The target is the flagellar transcriptional regulator FlhD from Paraburkholderia.

Target sequence: MSNDEDLLDEISDWNRTYLRLAQRLILEDRRNGTSIFGFSDEMTTLIGELTPSQIDALATSVELVCQLHTGPASIFASILH

Starting antibody Fv, with VH and VL each numbered sequentially: VH: QVQLQESGAEVMKPGASVKISCKATGYTFTRYFMEWVKQRPGHGLEWIGEIFPLLSLTYYNEKFKGKATFTADTSSNTAYMQLSSLTSEDSAVYYCARMLPRNNYWGQGTTLTVSS VL: DIELTQSPATLSVTPGDSVSLSCRASQSIIDDLHWYQQKSHESPRLLIKYTNQLQSGIPSRFSGSGSGTDFTLSINSVETEDFGMYFCQQDLRLPYTFGGGTKLEIK

A model of the two together, with the target as the first chain:
């Protein structure tokens, strides 16, 4: 049932959901950019200012836009110890 | 195939509460916002709000705060909207929808009639 | 809230006519304006997203244009299946809002 186009569609849907969720939480409290998503201050501002059409354009990338949260307070580092 | 199946029509008395369901099939329910839309008889569509089922994260149109409450049951892939303190102004068709630009899907609508 | 005003409220036309439906926003919505069709007793159907991007499966006689506050849905050579209600919708800002609709009916 699954094929390459289904997978690309899933990546696009994930990217859109990720960006919409990030924007919603950043607009509620700017500190969520760093604490939840690991964004720099500059990236937090950028994500908060995206329009829906810009989010859609970014989401149609063939690559995932999300990244692991690996900042200084990363839980990823604590799991590895 | 993506399908949003809403619960059946309701006839209610003023002051009651009603819970409308929207069962999702054909996609990963928890990964998409679900929208709720009101359509009064004759015309007009109003966005009530949305829920992100994975986190139970909700956003309401201020006009409907206190009137509508969204929940989601991730074990049954079903979203719910409860309408409280019903009045005749709540008589409408209510839609659930997944309003993504690439994949725009709507339930069939639930007709609510509030009369004494 | 961003108010969307559609005009005219009703268009009476003969199949084969070309028509334009107007949607005006109370403040700039850039290009975040979408058009839906709704036939009697049916759910809304997305026709055009982001002003001018035609959805898959929608006939090419439909097109959209505009920017900022003034938007137009055009139907070149109306067909009998095109009669019904048309709504514009914006999603730039919460709450999302819809226009009041234009009824396209047979003359």
């Amino acid at each position: 049932m699954s094929n390459d186009e289904d997978l690309l569609d899933e990546i696009s849907d994930w990217n859109r959901t990720y960006l919409r969720l990030a924007q919603r939480l950043i607009l509620e409290d700017r500190r969520n950019g760093t604490s939840i998503f690991g964004f720099s201050d500059e990236m937090t501002t950028l994500i908060g200012e995206l329009t829906p059409s810009q989010i859609d354009a970014l989401a149609t990338s063939v690559e995932l836009v999300c990244q692991l949260h690996t900042g200084p307070a990363s839980i990823f580092a604590s799991i590895l110890h | 195939q993506v399908q949003l199946q809403e619960s059946g029509a309701e006839v209610m008395k003023p002051g009651a509460s009603v819970k409308i369901s929207c069962k999702a099939t054909g996609y990963t329910f928890t990964r998409y916002f679900m929208e709720w839309v009101k359509q009064r008889p004759g015309h007009g569509l109003e966005w009530i709000g949305e829920i992100f089922p994975l986190l139970s994260l909700t956003y309401y149109n201020e006009k409907f705060k206190g009137k509508a409450t969204f929940t989601a049951d991730t074990s049954s892939n079903t979203a719910y909207m409860q309408l409280s303190s019903l009045t005749s102004e709540d008589s409408a068709v209510y839609y659930c929808a997944r309003m993504l630009p690439r994949n725009n899907y709507w339930g069939q609508g639930t007709t609510l009639t509030v009369s004494s | 809230d961003i108010e969307l005003t559609q005009s005219p409220a009703t268009l009476s036309v003969t199949p084969g006519d070309s028509v334009s439906l107007s949607c005006r926003a109370s403040q700039s919505i850039i290009d975040d304006l979408h058009w839906y069709q709704q036939k009697s007793h049916e759910s809304p159907r997305l026709l055009i997203k982001y002003t001018n991007q035609l959805q898959s499966g929608i006939p090419s006689r439909f097109s959209g244009s505009g920017s900022g506050t003034d938007f137009t849905l055009s139907i070149n050579s109306v067909e009998t299946e095109d009669f019904g209600m048309y709504f514009c919708q914006q999603d730039l800002r919460l709450p999302y809002t819809f226009g009041g609709g234009t009824k396209l009916e047979i003359k």

Every structure and every effect on binding described here is a computed prediction, not a measurement.

## Variant 1: VH 102 and VL 32

Is this binder improved by VH R102H and VL D32E? Prediction: It appears so.

In CDR-H3, the arginine forms salt bridges with target D9 and D13 but sits near the like-charged target R16. Histidine gives up the bridges and rests against R16, plausibly with less repulsion. In CDR-L1, the longer glutamate keeps the aspartate's contacts with target P52 and the S53 backbone, and adds hydrogen bonds to T51 and S53. Either swap could explain the gain, and both enter the running best.

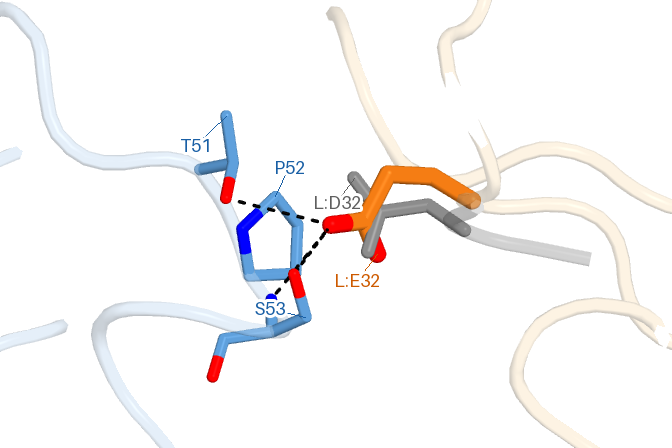
VL D32E beside target T51, P52 and S53, with the old side chain gray, the new one orange and the target's residues blue. Throughout, dashed lines are the polar contacts of just the one model drawn; the text follows the consensus of the predictions, so the two can differ.

## Variant 2: VH 31, VH 101 and VL 50

Is binding to the target worse or better with VH R31A, VH P101Y and VL Y50R? Prediction: Better.

The CDR-H3 proline has no lasting contact, whereas tyrosine lies across target D13, R16, T17 and R20 and hydrogen-bonds to T17. VH A31 loses target W14 but retains the backbone bond to T17. In CDR-L2, VL R50 trades contact with target P52 for a hydrogen bond to S53 and a salt bridge with D56. The tyrosine's broad new footprint is a likely contributor, though it is not tested alone. All three swaps carry forward.

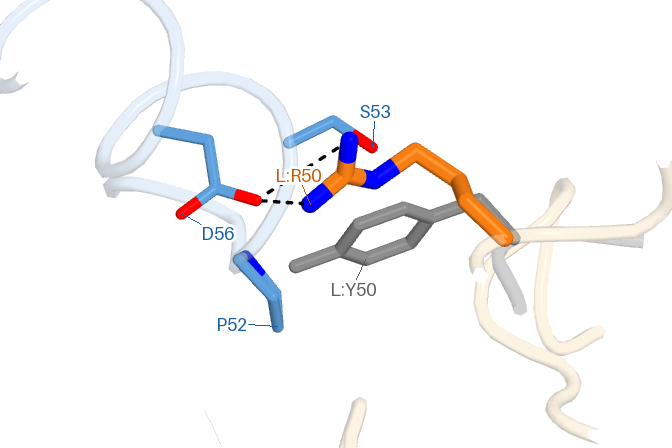
VL Y50R with target P52, S53 and D56.

## Variant 3: VH 59, VL 50 and VL 94

Which direction does binding move with VH Y59M, VL R50P and VL L94T? Prediction: Downward.

Proline cannot replace the arginine's bonds to target S53 and D56, and only grazes S53. In CDR-L3, threonine loses the leucine's contact with target R24. VH M59 does reach R24, where the tyrosine only brushed target E28, but this apparently fails to compensate. The running best stands.

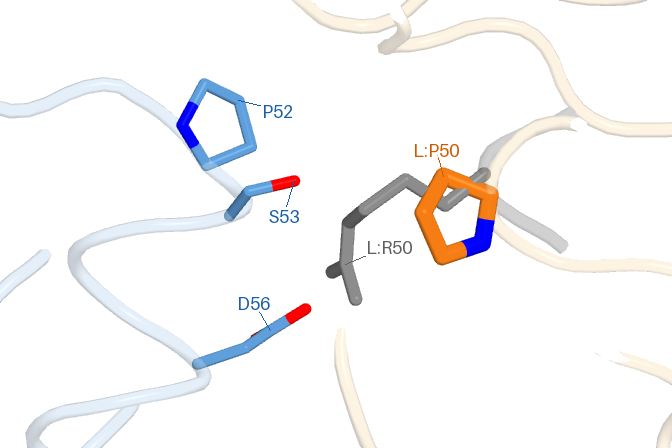
VL R50P with target P52, S53 and D56.

## Variant 4: VH 101, VL 50 and VL 91

Does the binder bind the target better with VH Y101R, VL R50N and VL D91F? Prediction: No, far worse.

No reliable complex emerges, so the new contacts are unknown. The swaps remove the tyrosine lying along the target helix, the salt bridge to target D56 and an aspartate touching target P52. An arginine near target R16 and R20 might also be repelled.

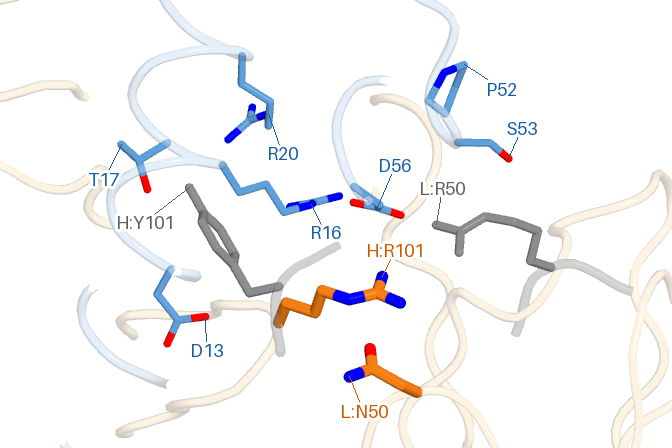
VH Y101R and VL R50N with target D13, R16, T17, R20, P52, S53 and D56.

## Variant 5: VH 32, 98 and 101

What happens to binding of the target when the binder carries VH Y32I, R98Q and Y101L? Prediction: Binding probably deteriorates.

Of the target residues that VH Y101 covers, leucine keeps only D13, and it cannot hydrogen-bond to T17. In CDR-H1, isoleucine loses the tyrosine's hydrogen bond and packing with D13. VH Q98 drops a faint D13 contact too. Losing both rings seems to leave this helix poorly covered.

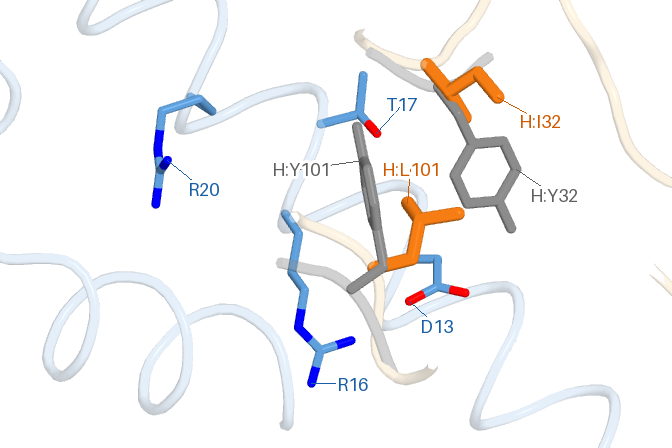
VH Y101L and Y32I with target D13, R16, T17 and R20.

## Variant 6: VH 102 and VL 94

Is this binder improved by VH H102R and VL L94N? Prediction: It appears not; binding worsens.

The restored arginine makes a salt bridge with target D9, replacing the histidine's hydrogen bond there, but the backbone bond to target D13 disappears. Meanwhile, asparagine loses the leucine's packing against target R24. Either loss could outweigh the new bridge.

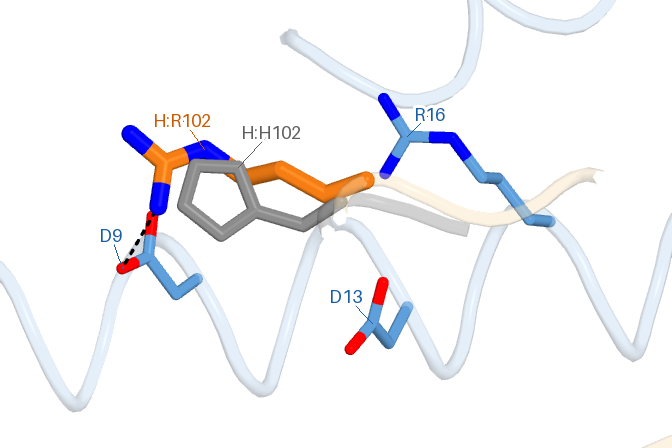
VH H102R with target D9, D13 and R16.

## Variant 7: VH 32, VH 98 and VL 31

Is binding to the target worse or better with VH Y32Q, VH R98Y and VL D31S? Prediction: Worse.

VH Q32 hydrogen-bonds to target T17 instead of D13, and VH Y98 picks up a bond to D13. However, the ring's packing at VH 32 goes, along with the VH A31 backbone bond to T17. Both VL 31 and VL R50 also lose their hydrogen bonds to target S53. The new bonds apparently do not make up for these losses.

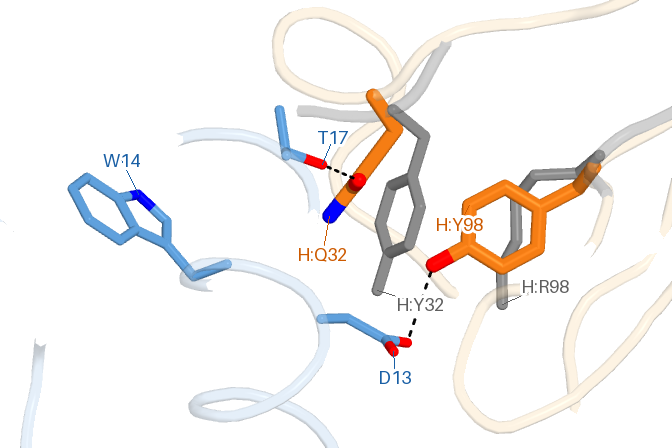
VH Y32Q and R98Y with target D13, W14 and T17.

## Variant 8: VH 55

Which direction does binding move with VH L55Y? Prediction: Nowhere; it stays about flat.

This CDR-H2 leucine makes a hydrophobic contact with target L21, which the bulkier tyrosine only skims. Elsewhere, VH E50 gains a salt bridge with target R20, perhaps offsetting the looser fit. The running best keeps leucine.

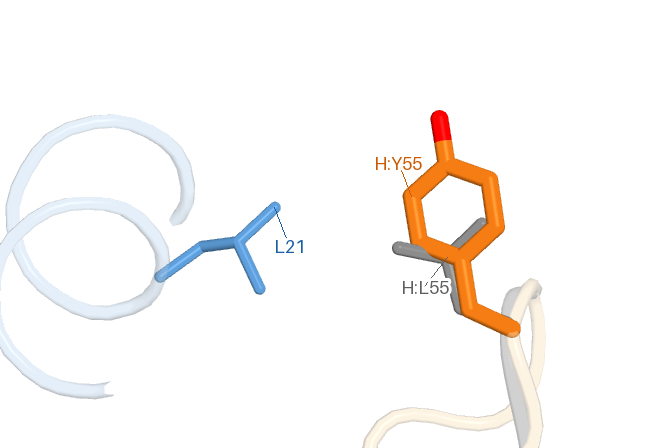
VH L55Y beside target L21.

## Variant 9: VL 50

Does the binder bind the target better with VL R50Y? Prediction: Yes, better.

Returning to tyrosine sacrifices the hydrogen bond to target S53 and the salt bridge with D56, but the ring lies against P52 as well as both of those residues. VH R98 gains a salt bridge with target D13, and VH H102 shifts its side-chain hydrogen bond from target D9 to D13.

An aromatic face suits proline, and may be worth more than an exposed charge pair. This single swap also suggests that variant 2 owed its gain to the VH changes. VL Y50 joins the running best.

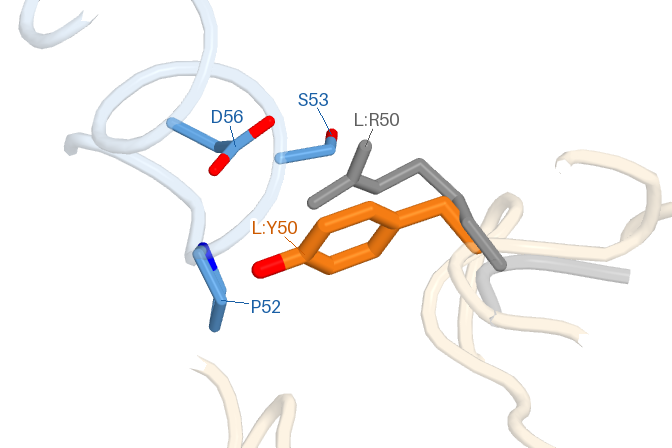
VL R50Y with target P52, S53 and D56.

## Variant 10: VL 91

What happens to binding of the target when the binder carries VL D91E? Prediction: Binding probably stays level.

Both acidic side chains sit against target P52 from CDR-L3, and the extra length finds no new partner. VH H102 loses some contact with target D13, at no evident cost. Aspartate stays.

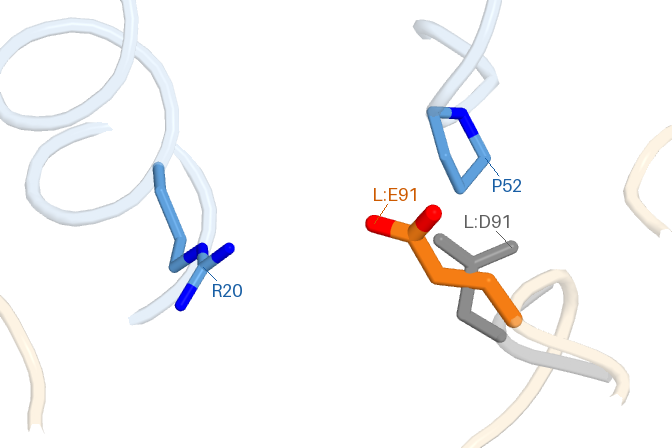
VL D91E with target R20 and P52.

## Variant 11: VH 33, VH 101 and VL 94

Is this binder improved by VH F33V, VH Y101N and VL L94E? Prediction: It appears not; binding worsens sharply.

The variant cannot be placed on the target with confidence. In the running best, VH F33 covers target R20 and L21, VH Y101 spans target D13 to R20, and VL L94 meets target R24. Removing so much nonpolar surface at once may undo the core of the interface.

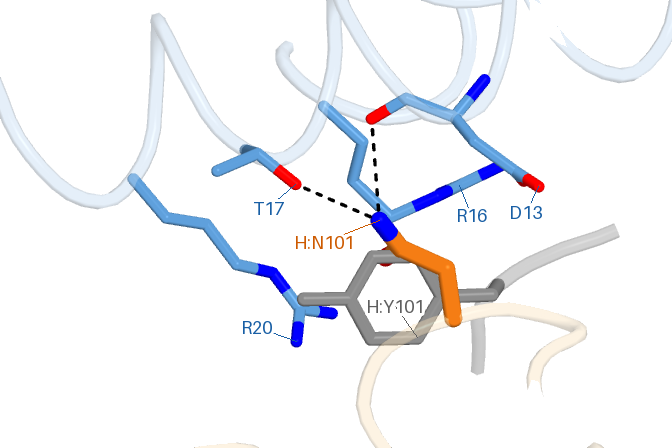
VH Y101N with target D13, R16, T17 and R20.

## Variant 12: VH 102

Is binding to the target worse or better with VH H102K? Prediction: Neither; essentially unchanged.

Lysine exchanges the histidine's side-chain contacts with target D13 for a salt bridge with D9. Unlike the arginine in variant 6, it preserves the backbone bond to D13. A positive charge therefore seems tolerable here without being an advantage, and histidine remains.

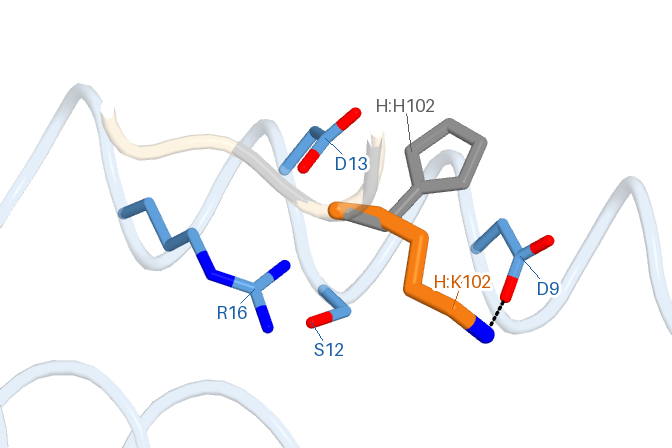
VH H102K with target D9, S12, D13 and R16.

## Variant 13: VH 98 and VL 96

Which direction does binding move with VH R98K and VL Y96K? Prediction: Downward.

At VH 98, the shorter lysine keeps the charge but loses the salt bridge with target D13. In CDR-L3, a hydrogen bond to target R24 gives way to a positive charge beside that arginine, which is probably repulsive. The salt bridge between VH E35 and target R20 is lost as well.

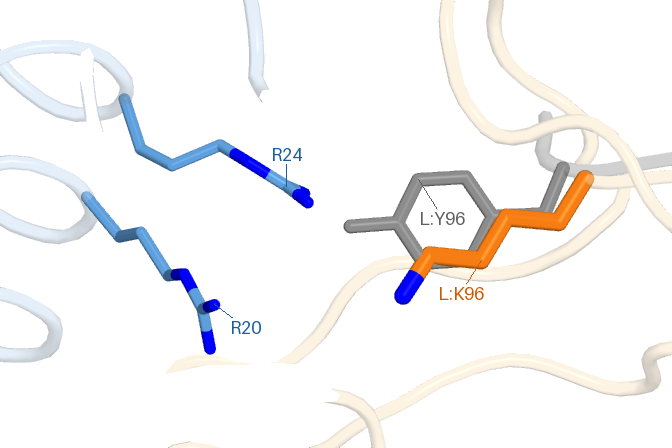
VL Y96K with target R20 and R24.

## Variant 14: VH 32 and 59

Does the binder bind the target better with VH Y32V and Y59H? Prediction: No, worse.

In CDR-H2, histidine preserves the tyrosine's contact with target R24 and hydrogen bond to E28, though with less packing. Valine keeps neither of VH Y32's interactions with target D13, making it the likelier culprit. Contacts from VH E35 to target R20 and from VL L94 to R24 also vanish.

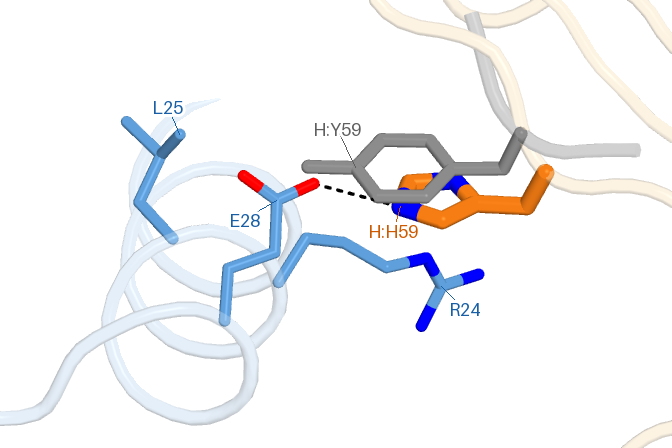
VH Y59H with target R24, L25 and E28.

## Variant 15: VH 55 and VL 50

What happens to binding of the target when the binder carries VH L55D and VL Y50E? Prediction: Binding probably deteriorates severely.

There is no trustworthy bound structure to inspect, but both swaps look mismatched. Aspartate would put a charge against the hydrophobic target L21, while glutamate would replace the ring over target P52 with an acid near D56.

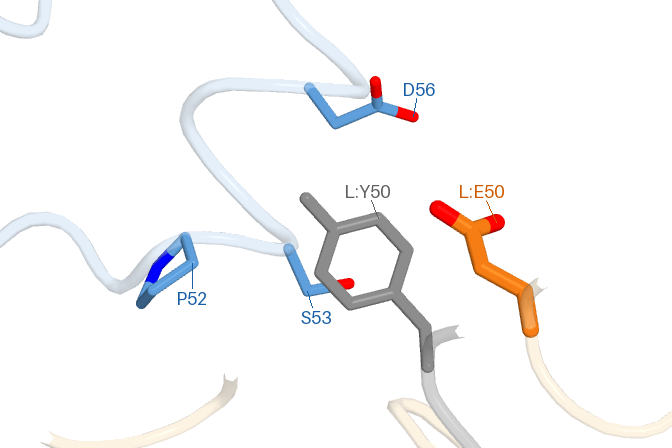
VL Y50E with target P52, S53 and D56.

## Variant 16: VH 50 and 100

Is this binder improved by VH E50R and L100K? Prediction: It appears not; binding becomes far worse.

Again the bound arrangement is uncertain. In CDR-H2, the swap reverses the charge that pairs with target R24. In CDR-H3, lysine replaces a leucine lightly touching target R16 and R20. Repulsion from this row of arginines is a reasonable explanation.

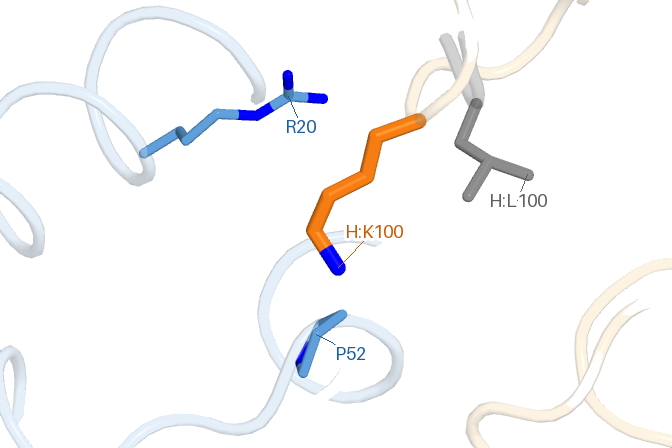
VH L100K, laid onto the earlier design's pose, with target R20 and P52.

## Variant 17: VL 96

Is binding to the target worse or better with VL Y96Q? Prediction: Neither; about the same.

Glutamine loses the hydrogen bond to target R24 and makes no persistent contact of its own, so that bond seems dispensable. This suggests that variant 13 suffered from the added charge, the VH swap or both. The running best keeps tyrosine.

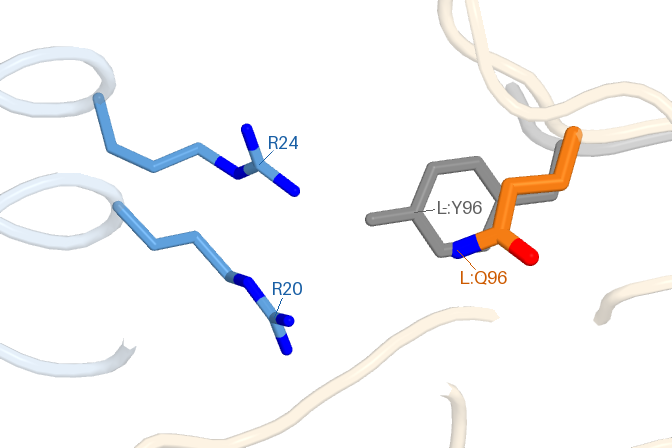
VL Y96Q with target R20 and R24.

## Variant 18: VH 52, VL 53 and VL 94

Which direction does binding move with VH F52L, VL Q53V and VL L94E? Prediction: Downward.

VH L52 still touches target T17 and L21, VL V53 loses only a faint contact with target D56, and VL E94 exchanges packing for a salt bridge with target R24. These direct contacts do not explain the decline. Losses elsewhere might, including VH E35 with target R20 and VH L57 with target L25.

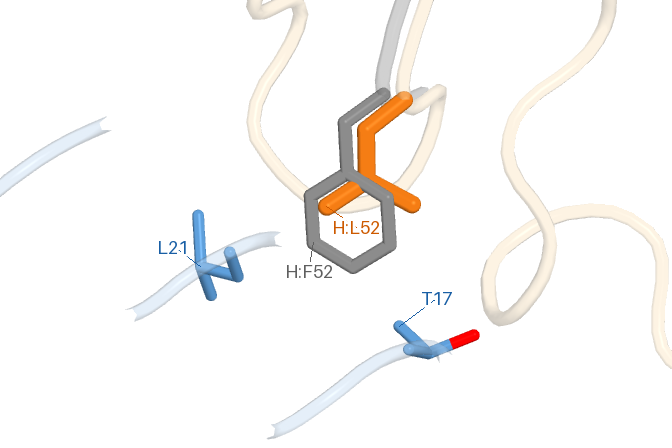
VH F52L with target T17 and L21.

## What the predictions favor

The overall best is variant 9, carrying VH R31A, P101Y and R102H with VL D32E. It is predicted to bind far better than the starting design, with a confidently modelled interface.

Final sequence: VH: QVQLQESGAEVMKPGASVKISCKATGYTFTAYFMEWVKQRPGHGLEWIGEIFPLLSLTYYNEKFKGKATFTADTSSNTAYMQLSSLTSEDSAVYYCARMLYHNNYWGQGTTLTVSS VL: DIELTQSPATLSVTPGDSVSLSCRASQSIIDELHWYQQKSHESPRLLIKYTNQLQSGIPSRFSGSGSGTDFTLSINSVETEDFGMYFCQQDLRLPYTFGGGTKLEIK

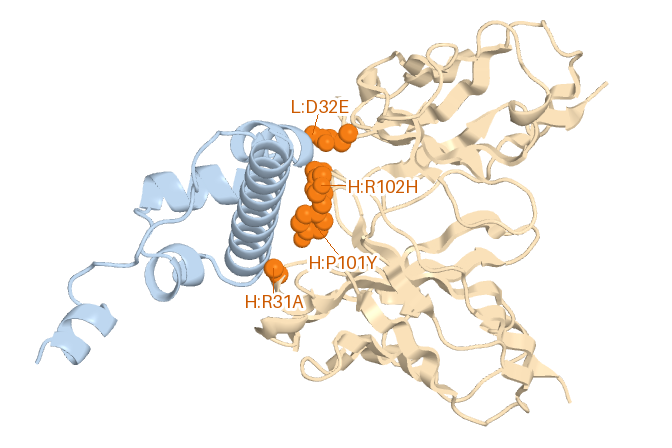
The whole final complex, with the target pale blue, the binder pale orange and side chains that differ from the start as orange spheres.

The predictions favor aromatic coverage of the target helix from D13 to L21, supplied by VH Y32, F33, F52 and Y101. Every variant replacing either tyrosine fares worse, though always alongside other swaps. Target D13 also pairs with VH R98, while histidine or lysine serves at VH 102, near target D9.

Target R20 and R24 are matched by the acids VH E35 and E50, with leucine at VL 94 against R24 and VH Y59 reaching target E28. Target L21 suits an uncharged partner at VH 55. Around target T51 to D56, the favored combination is glutamate at VL 32 for hydrogen bonds and tyrosine at VL 50 for packing, the latter being the best-isolated preference.

The predictions argue against adding positive charge beside target R20 and R24, putting acids against L21 or D56, and giving up broad packing just to gain a salt bridge.